The target is a DNA-binding transcriptional regulator from Enterobacteriaceae, possibly a single domain of the full protein. Its site combines a helical surface with short strands, adjoining loops and the C-terminal tail, and the binder is an antibody Fv.

Target sequence: MQLIGHNSYEQIRATLLSMIDWNEELRSRIGVMNYIHQRTRISRSVVAEVLAALRKGGYIEMNKGKLVAINRLPSEY

Starting Fv: VH: EVKLLESGGGLVQPGGSLKLSCAASGFTFSSSAMNWVRQAPGKGLEWIGEIFRGNDQTNYTPSLKDKFIISRDNAKNTLYLQMIKVRSEDTALYYCVRSKNYYYPFGSWGQGTLVTVSA VL: QAVVTQESALTTSPGETVTLTCRSSTGAVSEGQGANWVQEKPDHLFTGLIGGTSKRVPGVPARFSGSLIGDKAALTITGAQTEDEAIYFCALDYGKHWVFGGGTKLTVL

Here is the predicted structure of the unmutated complex.
């Protein structure tokens, strides 16, 4: 388990929320990991770890790297 | 269009059990997180808990965790609330509430079913 | 155990602007708590108005708006109408559970 700073998680969280506001057509075409990396400059390995934890907990759903839904986003990692 | 119909309420003695149902229609039930909320007579709203879409994970108000079990049957489009060892303070209208998405967890409400706990 | 506090009652008049507030016992209300506002009319008719602090539920009149003001979440009705007489509940997310406020009875005279 890598150390995930509060600021890093907050940035990933904010980016996920901005993506869920997109229309579904656009959201289905943009890779979540790439987009978060580009917007936050957080390393791909840290982004992948956070996304995997959120998926395992059922907080988000992804399909083929695309964001499908958010059930809940914890305020802290 | 979105319809939520609670049932199974009624008179129950303290210490008893009761299972409430919520029949859902007008939306893809399996694609929505769901909530139970109650309102005691003359009182405000109390969130009981939720059940996620996808993996059926549940969360509860901490003080209510051991009193209620939320479950769902996606094949029957039905949400359930199992009440355990009820007490007089559990007398309330119990509402089935549909989450539309992340921002609107309380988007659609049923009319409620009344549970009365008396000796 | 977190407590969410709202004004118990407010009175306004048609055409006036009124603001209802929602305070958290744990500190300043944040955007992450996703403040929700729900309207109750007789008989137990509940309608979601605002979610995510400021996002109006589709179909809700534009006179309803949500925001953070100081340390509180707020619901503002700009140009109140007689049909806005109702009880208004806020709810805040505390990570794994929601807590409703006690509700504000709004009277429009």

All structures and effects described here are computed, and none has been tested at the bench. Numbering is sequential along each chain. Binder residues are marked heavy or light, and unmarked residues belong to the target. Each mutant is made from and compared with the parent, the best design up to that point.

In the starting complex, Arg72 forms salt bridges with heavy Glu50 and light Asp93. Heavy Phe52 lies against Gly58, Tyr59, Asn71 and Arg72, and heavy Arg53 pairs with Glu61. Heavy Tyr102 and heavy Tyr103 reach the helix bearing Leu17, where light Lys55 pairs with Asp21.

Light p.Asp93Gln, in CDR-L3, is favored by the calculation. The aspartate's salt bridge to Arg72 gives way to a hydrogen bond, and the glutamine also lies along Arg72, Pro74 and Ser75 and bonds to the Leu73 backbone. Its longer, neutral side chain probably suits the tail because it offers a donor as well as an acceptor. Elsewhere, heavy Asn55 gains a bond to the Gly58 backbone, and heavy Tyr102 shifts from Arg13 and Arg72 toward Ile20 and Asp21. The mutant becomes the parent.

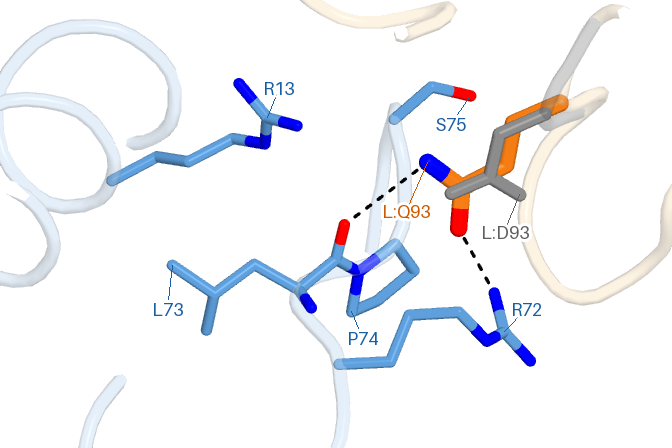
Light p.Asp93Gln with the old binder laid onto the new pose, showing the old side chain in gray, the new one in orange and target residues, including Arg72, Leu73, Pro74 and Ser75, in blue. Each close-up shows one of several predicted models, with close polar atoms joined by dashes; the text goes by what most predictions agree on, which may be fewer bonds.

Heavy p.Phe52Tyr, in CDR-H2, is strongly disfavored. The phenylalanine contacts Gly58, Tyr59, Asn71 and Arg72, but the mutant cannot be placed reliably on the target, so its contacts are unknown. One possibility is that the site fits the plain ring too closely to admit a hydroxyl. Heavy Phe52 is kept.

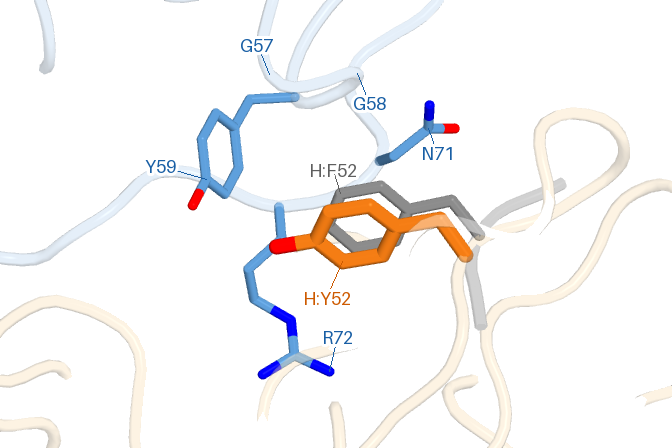
Heavy p.Phe52Tyr, shown with target Gly58, Tyr59, Asn71 and Arg72.

Light p.Ala28Pro, in CDR-L1, leaves the calculation essentially unchanged. Neither residue makes a persistent contact with the target, and restricting the backbone here brings no evident benefit. The parent stands.

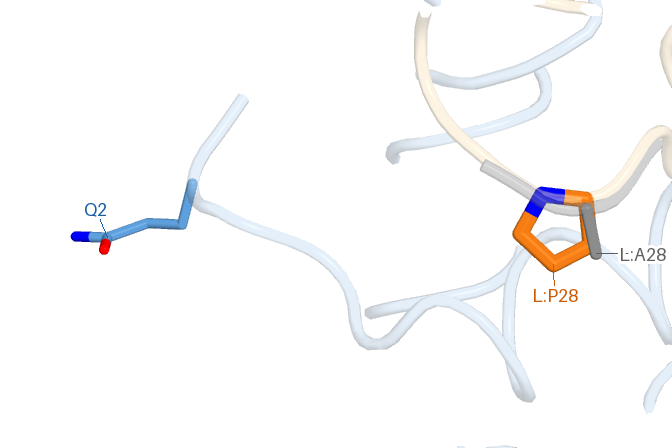
Light p.Ala28Pro, shown with target Gln2.

Light p.Ala28Thr is neutral as well. The threonine, like the alanine, finds no lasting partner on the target, which suggests a tolerant position outside the interface. The alanine stays.

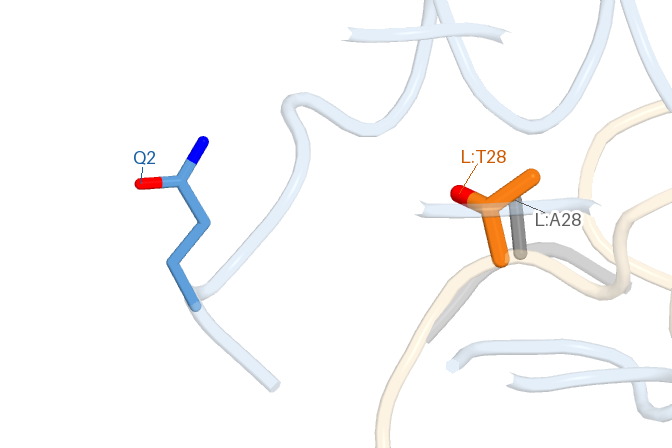
Light p.Ala28Thr, shown with target Gln2.

For light p.Tyr94Phe, in CDR-L3, the calculation shows no clear preference. Both rings only graze Ser75, so the hydroxyl appears to contribute little to recognition. The mutation is not carried forward.

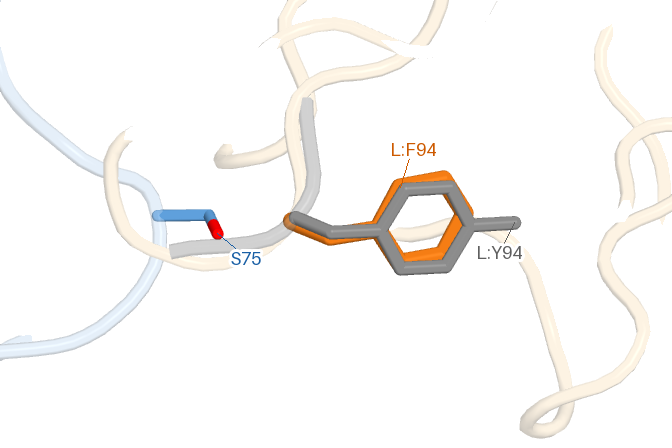
Light p.Tyr94Phe, shown with target Ser75.

The calculation favors light p.Lys96His, also in CDR-L3. The lysine rests against Tyr59 and Tyr77 while its backbone bonds to Arg72. Histidine preserves these interactions and adds a hydrogen bond to Tyr59 and contact with Pro74. A compact, polar ring plausibly fits among tyrosines and a proline better than a flexible, charged chain does. Light His96 joins the parent.

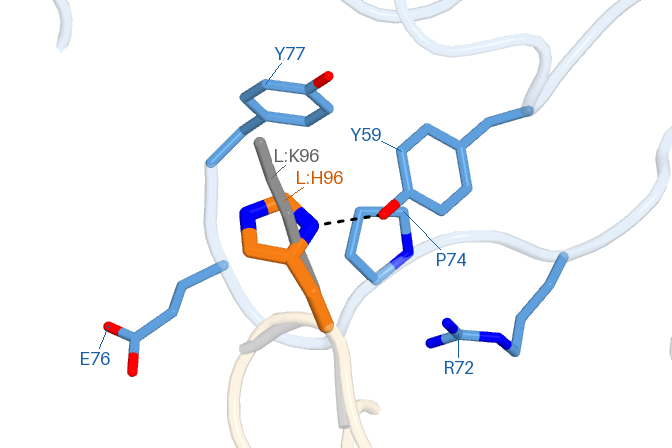
Light p.Lys96His, shown with target Tyr59, Arg72, Pro74 and Tyr77.

Light p.Gly32Leu, in CDR-L1, is favored. Glycine offers only a backbone hydrogen bond to Arg13. Leucine gives up that bond but settles against His6, Tyr9, Glu10 and Ser75, spanning the N-terminal helix and the tail. The gain likely comes from covering surface that glycine leaves open, since even polar residues present carbon atoms for packing. This mutation is retained.

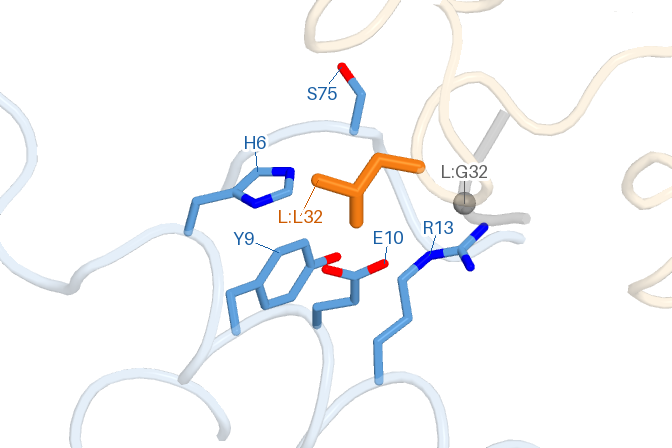
Light p.Gly32Leu, shown with target His6, Tyr9, Glu10, Arg13 and Ser75.

Heavy p.Tyr103Trp, in CDR-H3, is disfavored by the calculation. The tyrosine sits against Leu17, whereas the larger indole only brushes Leu17, Ile20 and Asp21, and light Leu32 loses contact with Tyr9. In this parent, the extra bulk seems to loosen the packing on the helix. The parent is unchanged.

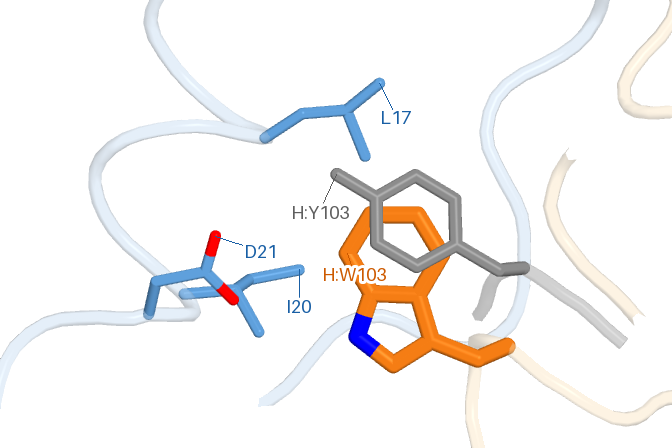
Heavy p.Tyr103Trp, shown with target Leu17, Ile20 and Asp21.

Heavy p.Phe52Gln/p.Tyr102Val with light p.Leu32Gln/p.Trp98Asp is disfavored. Heavy Gln52 keeps only Gly58 of the phenylalanine's partners. Heavy Val102 retains Leu17 and Ile70, loses Ile20 and Asp21, and gains contact with Arg72 and Leu73 and backbone bonds to Ile70 and Asn71. Light Gln32 exchanges His6 and Tyr9 for Arg13. Light Asp98 replaces the tryptophan's packing on Arg72 with a salt bridge, while light Gln93 loses its hydrogen bond to that arginine. The new polar interactions may not repay the lost aromatic packing, but the individual effects cannot be separated. None of these mutations is adopted.

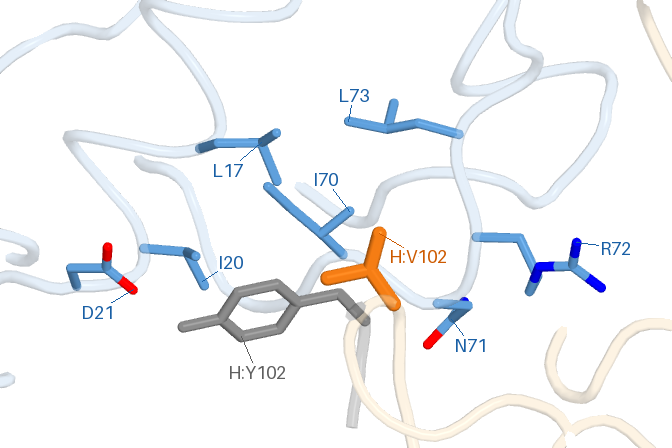
Heavy p.Tyr102Val, shown with target Leu17, Ile20, Asp21 and Ile70 through Leu73.

The calculation disfavors heavy p.Arg53Gly/p.Tyr102Arg. Glycine at heavy 53 forfeits both the salt bridge to Glu61 and the backbone bond to Asn71. Heavy Arg102 still reaches Ile20 and Ile70 and turns the hydrogen bond with Asp21 into a salt bridge, but it no longer covers Leu17. Light Leu32 also parts from Tyr9. Either the lost anchor on the strand or the charge placed beside a hydrophobic patch could account for the result. The parent remains as it was.

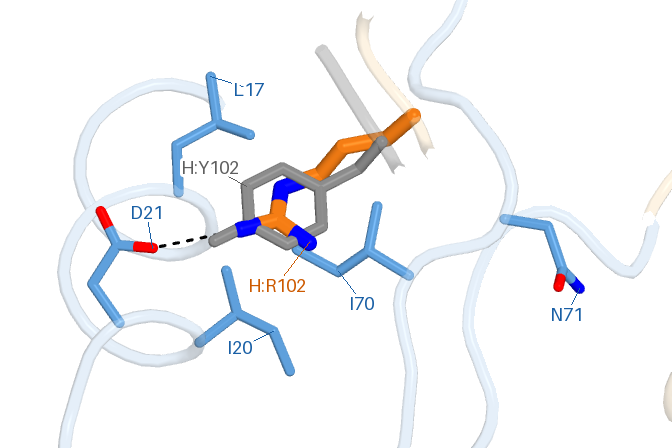
Heavy p.Tyr102Arg, shown with target Leu17, Ile20, Asp21 and Ile70.

Heavy p.Ala33Ser/p.Gln57Ile is favored by the calculation. At heavy 33, in CDR-H1, both side chains are only marginally in contact with Asn71. At heavy 57, in CDR-H2, glutamine covers Gly57 and Gly58, and isoleucine covers just Gly57. Heavy Arg53 now bonds to Asn71 through its side chain in place of its backbone. These small shifts do not explain the gain or show which mutation supplies it. Both enter the parent.

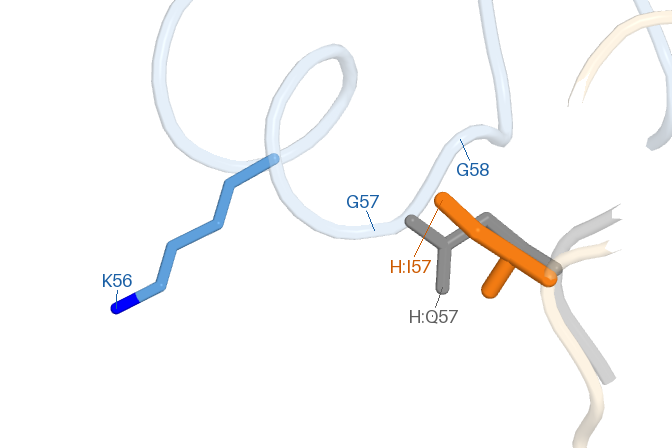
Heavy p.Gln57Ile, shown with target Lys56, Gly57 and Gly58.

Heavy p.Phe52Asn is disfavored by a wide margin. The small amide merely skims Gly57 and Gly58, giving up the ring's packing on Gly58, Tyr59, Asn71 and Arg72. Heavy Asn55 loses hydrogen bonds to Gly58 and Glu61, and heavy Tyr102 leaves Ile20. New bonds from heavy Asn59 to Tyr59 and from heavy Tyr102 to Arg13 and Ile70 do not compensate. Together with the tyrosine result, this suggests that the site needs both the size and the nonpolar edge of phenylalanine, which is kept.

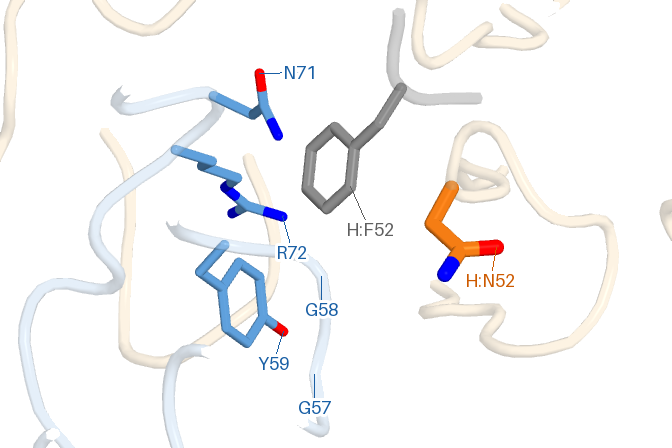
Heavy p.Phe52Asn, shown with target Gly57, Gly58, Tyr59, Asn71 and Arg72.

Heavy p.Ser31Lys, in CDR-H1, has no appreciable effect. Neither side chain engages the target consistently, so the added charge apparently has nothing to pair with. The serine is retained.

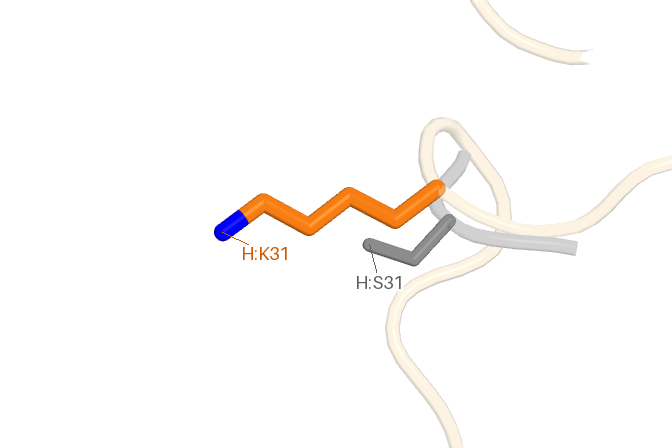
Heavy p.Ser31Lys, with no target residue near enough to be drawn.

Light p.Gly95Gln, in CDR-L3, is disfavored. The backbone hydrogen bonds to Ser75 persist, the glutamine adds contact with Glu76, and light Leu32 gains contact with Arg13. The contacts therefore do not account for the loss. The loop may prefer a backbone shape that glycine adopts more easily, and light Gly95 stays in the parent.

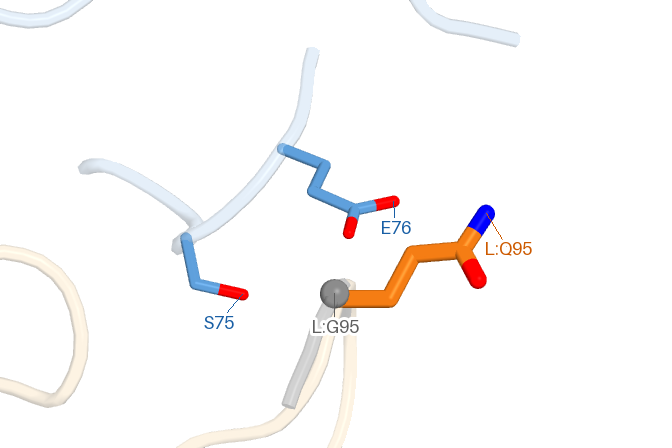
Light p.Gly95Gln, shown with target Ser75 and Glu76.

Heavy p.Asn59Val/p.Ser99Ala/p.Tyr103Trp with light p.Tyr94Ile is favored by the calculation. Heavy Val59 presses against Tyr59, which the asparagine scarcely reached. Heavy 99 has no stable target contact before or after, and light Ile94 grazes Ser75 as the tyrosine did. Heavy Trp103 again trades packing on Leu17 for glancing contact, and light Leu32 again loses Tyr9. Elsewhere, heavy Arg53 recovers its backbone bond to Asn71, heavy Ile57 extends to Gly58, and heavy Tyr102 switches its hydrogen bond from Asp21 to Arg13.

Nonpolar packing on Tyr59 is a plausible source of the gain, but no mutant isolates it. The tryptophan was disfavored alone in an earlier parent, so its presence here is no evidence that it helps. All four mutations are carried forward.

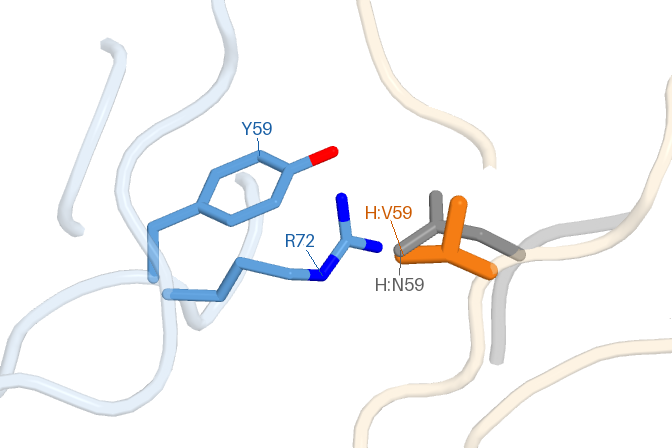
Heavy p.Asn59Val, shown with target Tyr59 and Arg72.

Heavy p.Tyr102Phe is neither favored nor disfavored. The hydrogen bond to Arg13 disappears, while the ring keeps its place against Leu17, Ile20, Ile70, Arg72 and Leu73. Hydrophobic coverage thus seems to matter more here than the hydroxyl. The parent keeps its tyrosine.

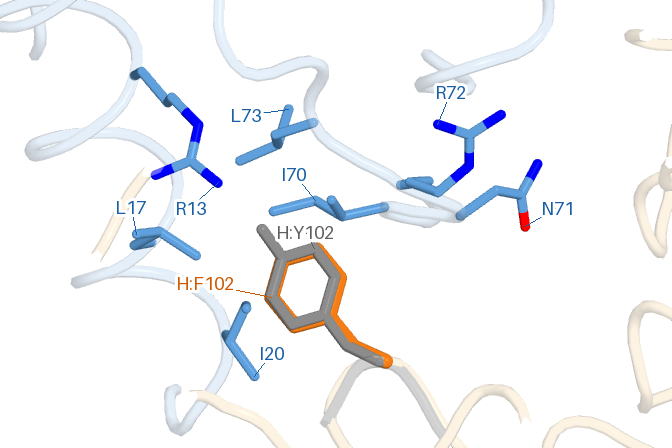
Heavy p.Tyr102Phe, shown with target Arg13, Leu17, Ile20, Ile70, Arg72 and Leu73.

Heavy p.Phe52Leu/p.Asn55Ala/p.Ile57Ser with light p.Leu32Val is disfavored by the calculation. Heavy Leu52 holds Gly58 and Tyr59 but falls short of Asn71 and Arg72. Heavy Ala55 loses the asparagine's hydrogen bonds to Gly58 and Glu61, and heavy Ser57 only brushes the glycines that isoleucine covered. Light Val32 keeps Arg13 and Ser75 but loses Glu10. Every substitution shortens a contacting side chain, so the loss may be cumulative, though no share can be assigned. The mutant is set aside.

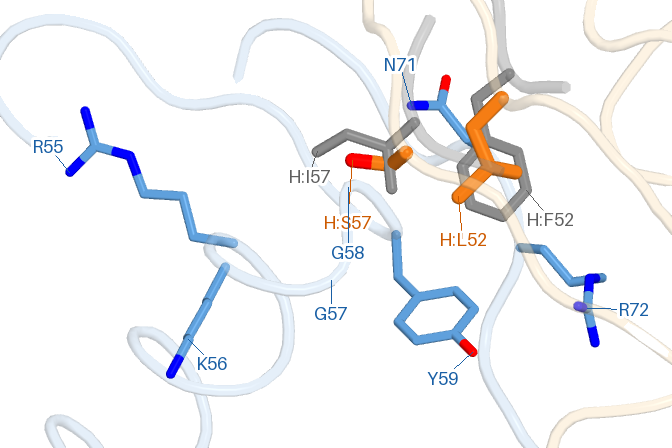
Heavy p.Phe52Leu/p.Ile57Ser, shown with target Arg55 through Tyr59, Asn71 and Arg72.

The best design overall carries heavy p.Ala33Ser/p.Gln57Ile/p.Asn59Val/p.Ser99Ala/p.Tyr103Trp and light p.Gly32Leu/p.Asp93Gln/p.Tyr94Ile/p.Lys96His. The calculation strongly favors it over the starting Fv and places its interface with confidence.

Final Fv: VH: EVKLLESGGGLVQPGGSLKLSCAASGFTFSSSSMNWVRQAPGKGLEWIGEIFRGNDITVYTPSLKDKFIISRDNAKNTLYLQMIKVRSEDTALYYCVRAKNYWYPFGSWGQGTLVTVSA VL: QAVVTQESALTTSPGETVTLTCRSSTGAVSELQGANWVQEKPDHLFTGLIGGTSKRVPGVPARFSGSLIGDKAALTITGAQTEDEAIYFCALQIGHHWVFGGGTKLTVL

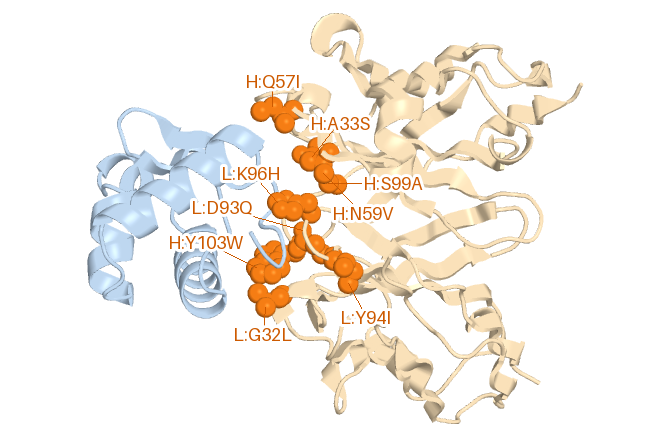
The whole final complex, with the target in pale blue, the binder in pale orange and side chains that differ from the start as orange spheres.

The predictions favor a binder that surrounds Arg72 and follows the tail beyond it. Heavy Glu50 supplies the counter-charge, light Trp98 packs against the arginine, and a neutral glutamine is preferred to aspartate at light 93. Light Gly95 bonds to Ser75 through its backbone, and histidine at light 96 fits among Tyr59, Pro74 and Tyr77.

Heavy 52 appears the most demanding position, with phenylalanine preferred to every replacement tried. Around it, the favored design has heavy Arg53 and heavy Asn55 as polar partners for Glu61, Asn71 and the Gly58 backbone, and branched nonpolar residues at heavy 57 and heavy 59, although these were not tested singly. The Leu17, Ile20, Ile70 and Leu73 patch takes an aromatic ring at heavy 102, with or without a hydroxyl, and leucine is preferred to glycine at light 32, between the N-terminal helix and Ser75.

The calculations argue against altering heavy Phe52, placing glutamine at light 95, or enlarging heavy Tyr103 to tryptophan on its own. They also disfavor combinations that shorten several contacting side chains or exchange aromatic packing for new salt bridges. The substitutions tried at light 28 and heavy 31, which lie off the interface, offer no predicted gain.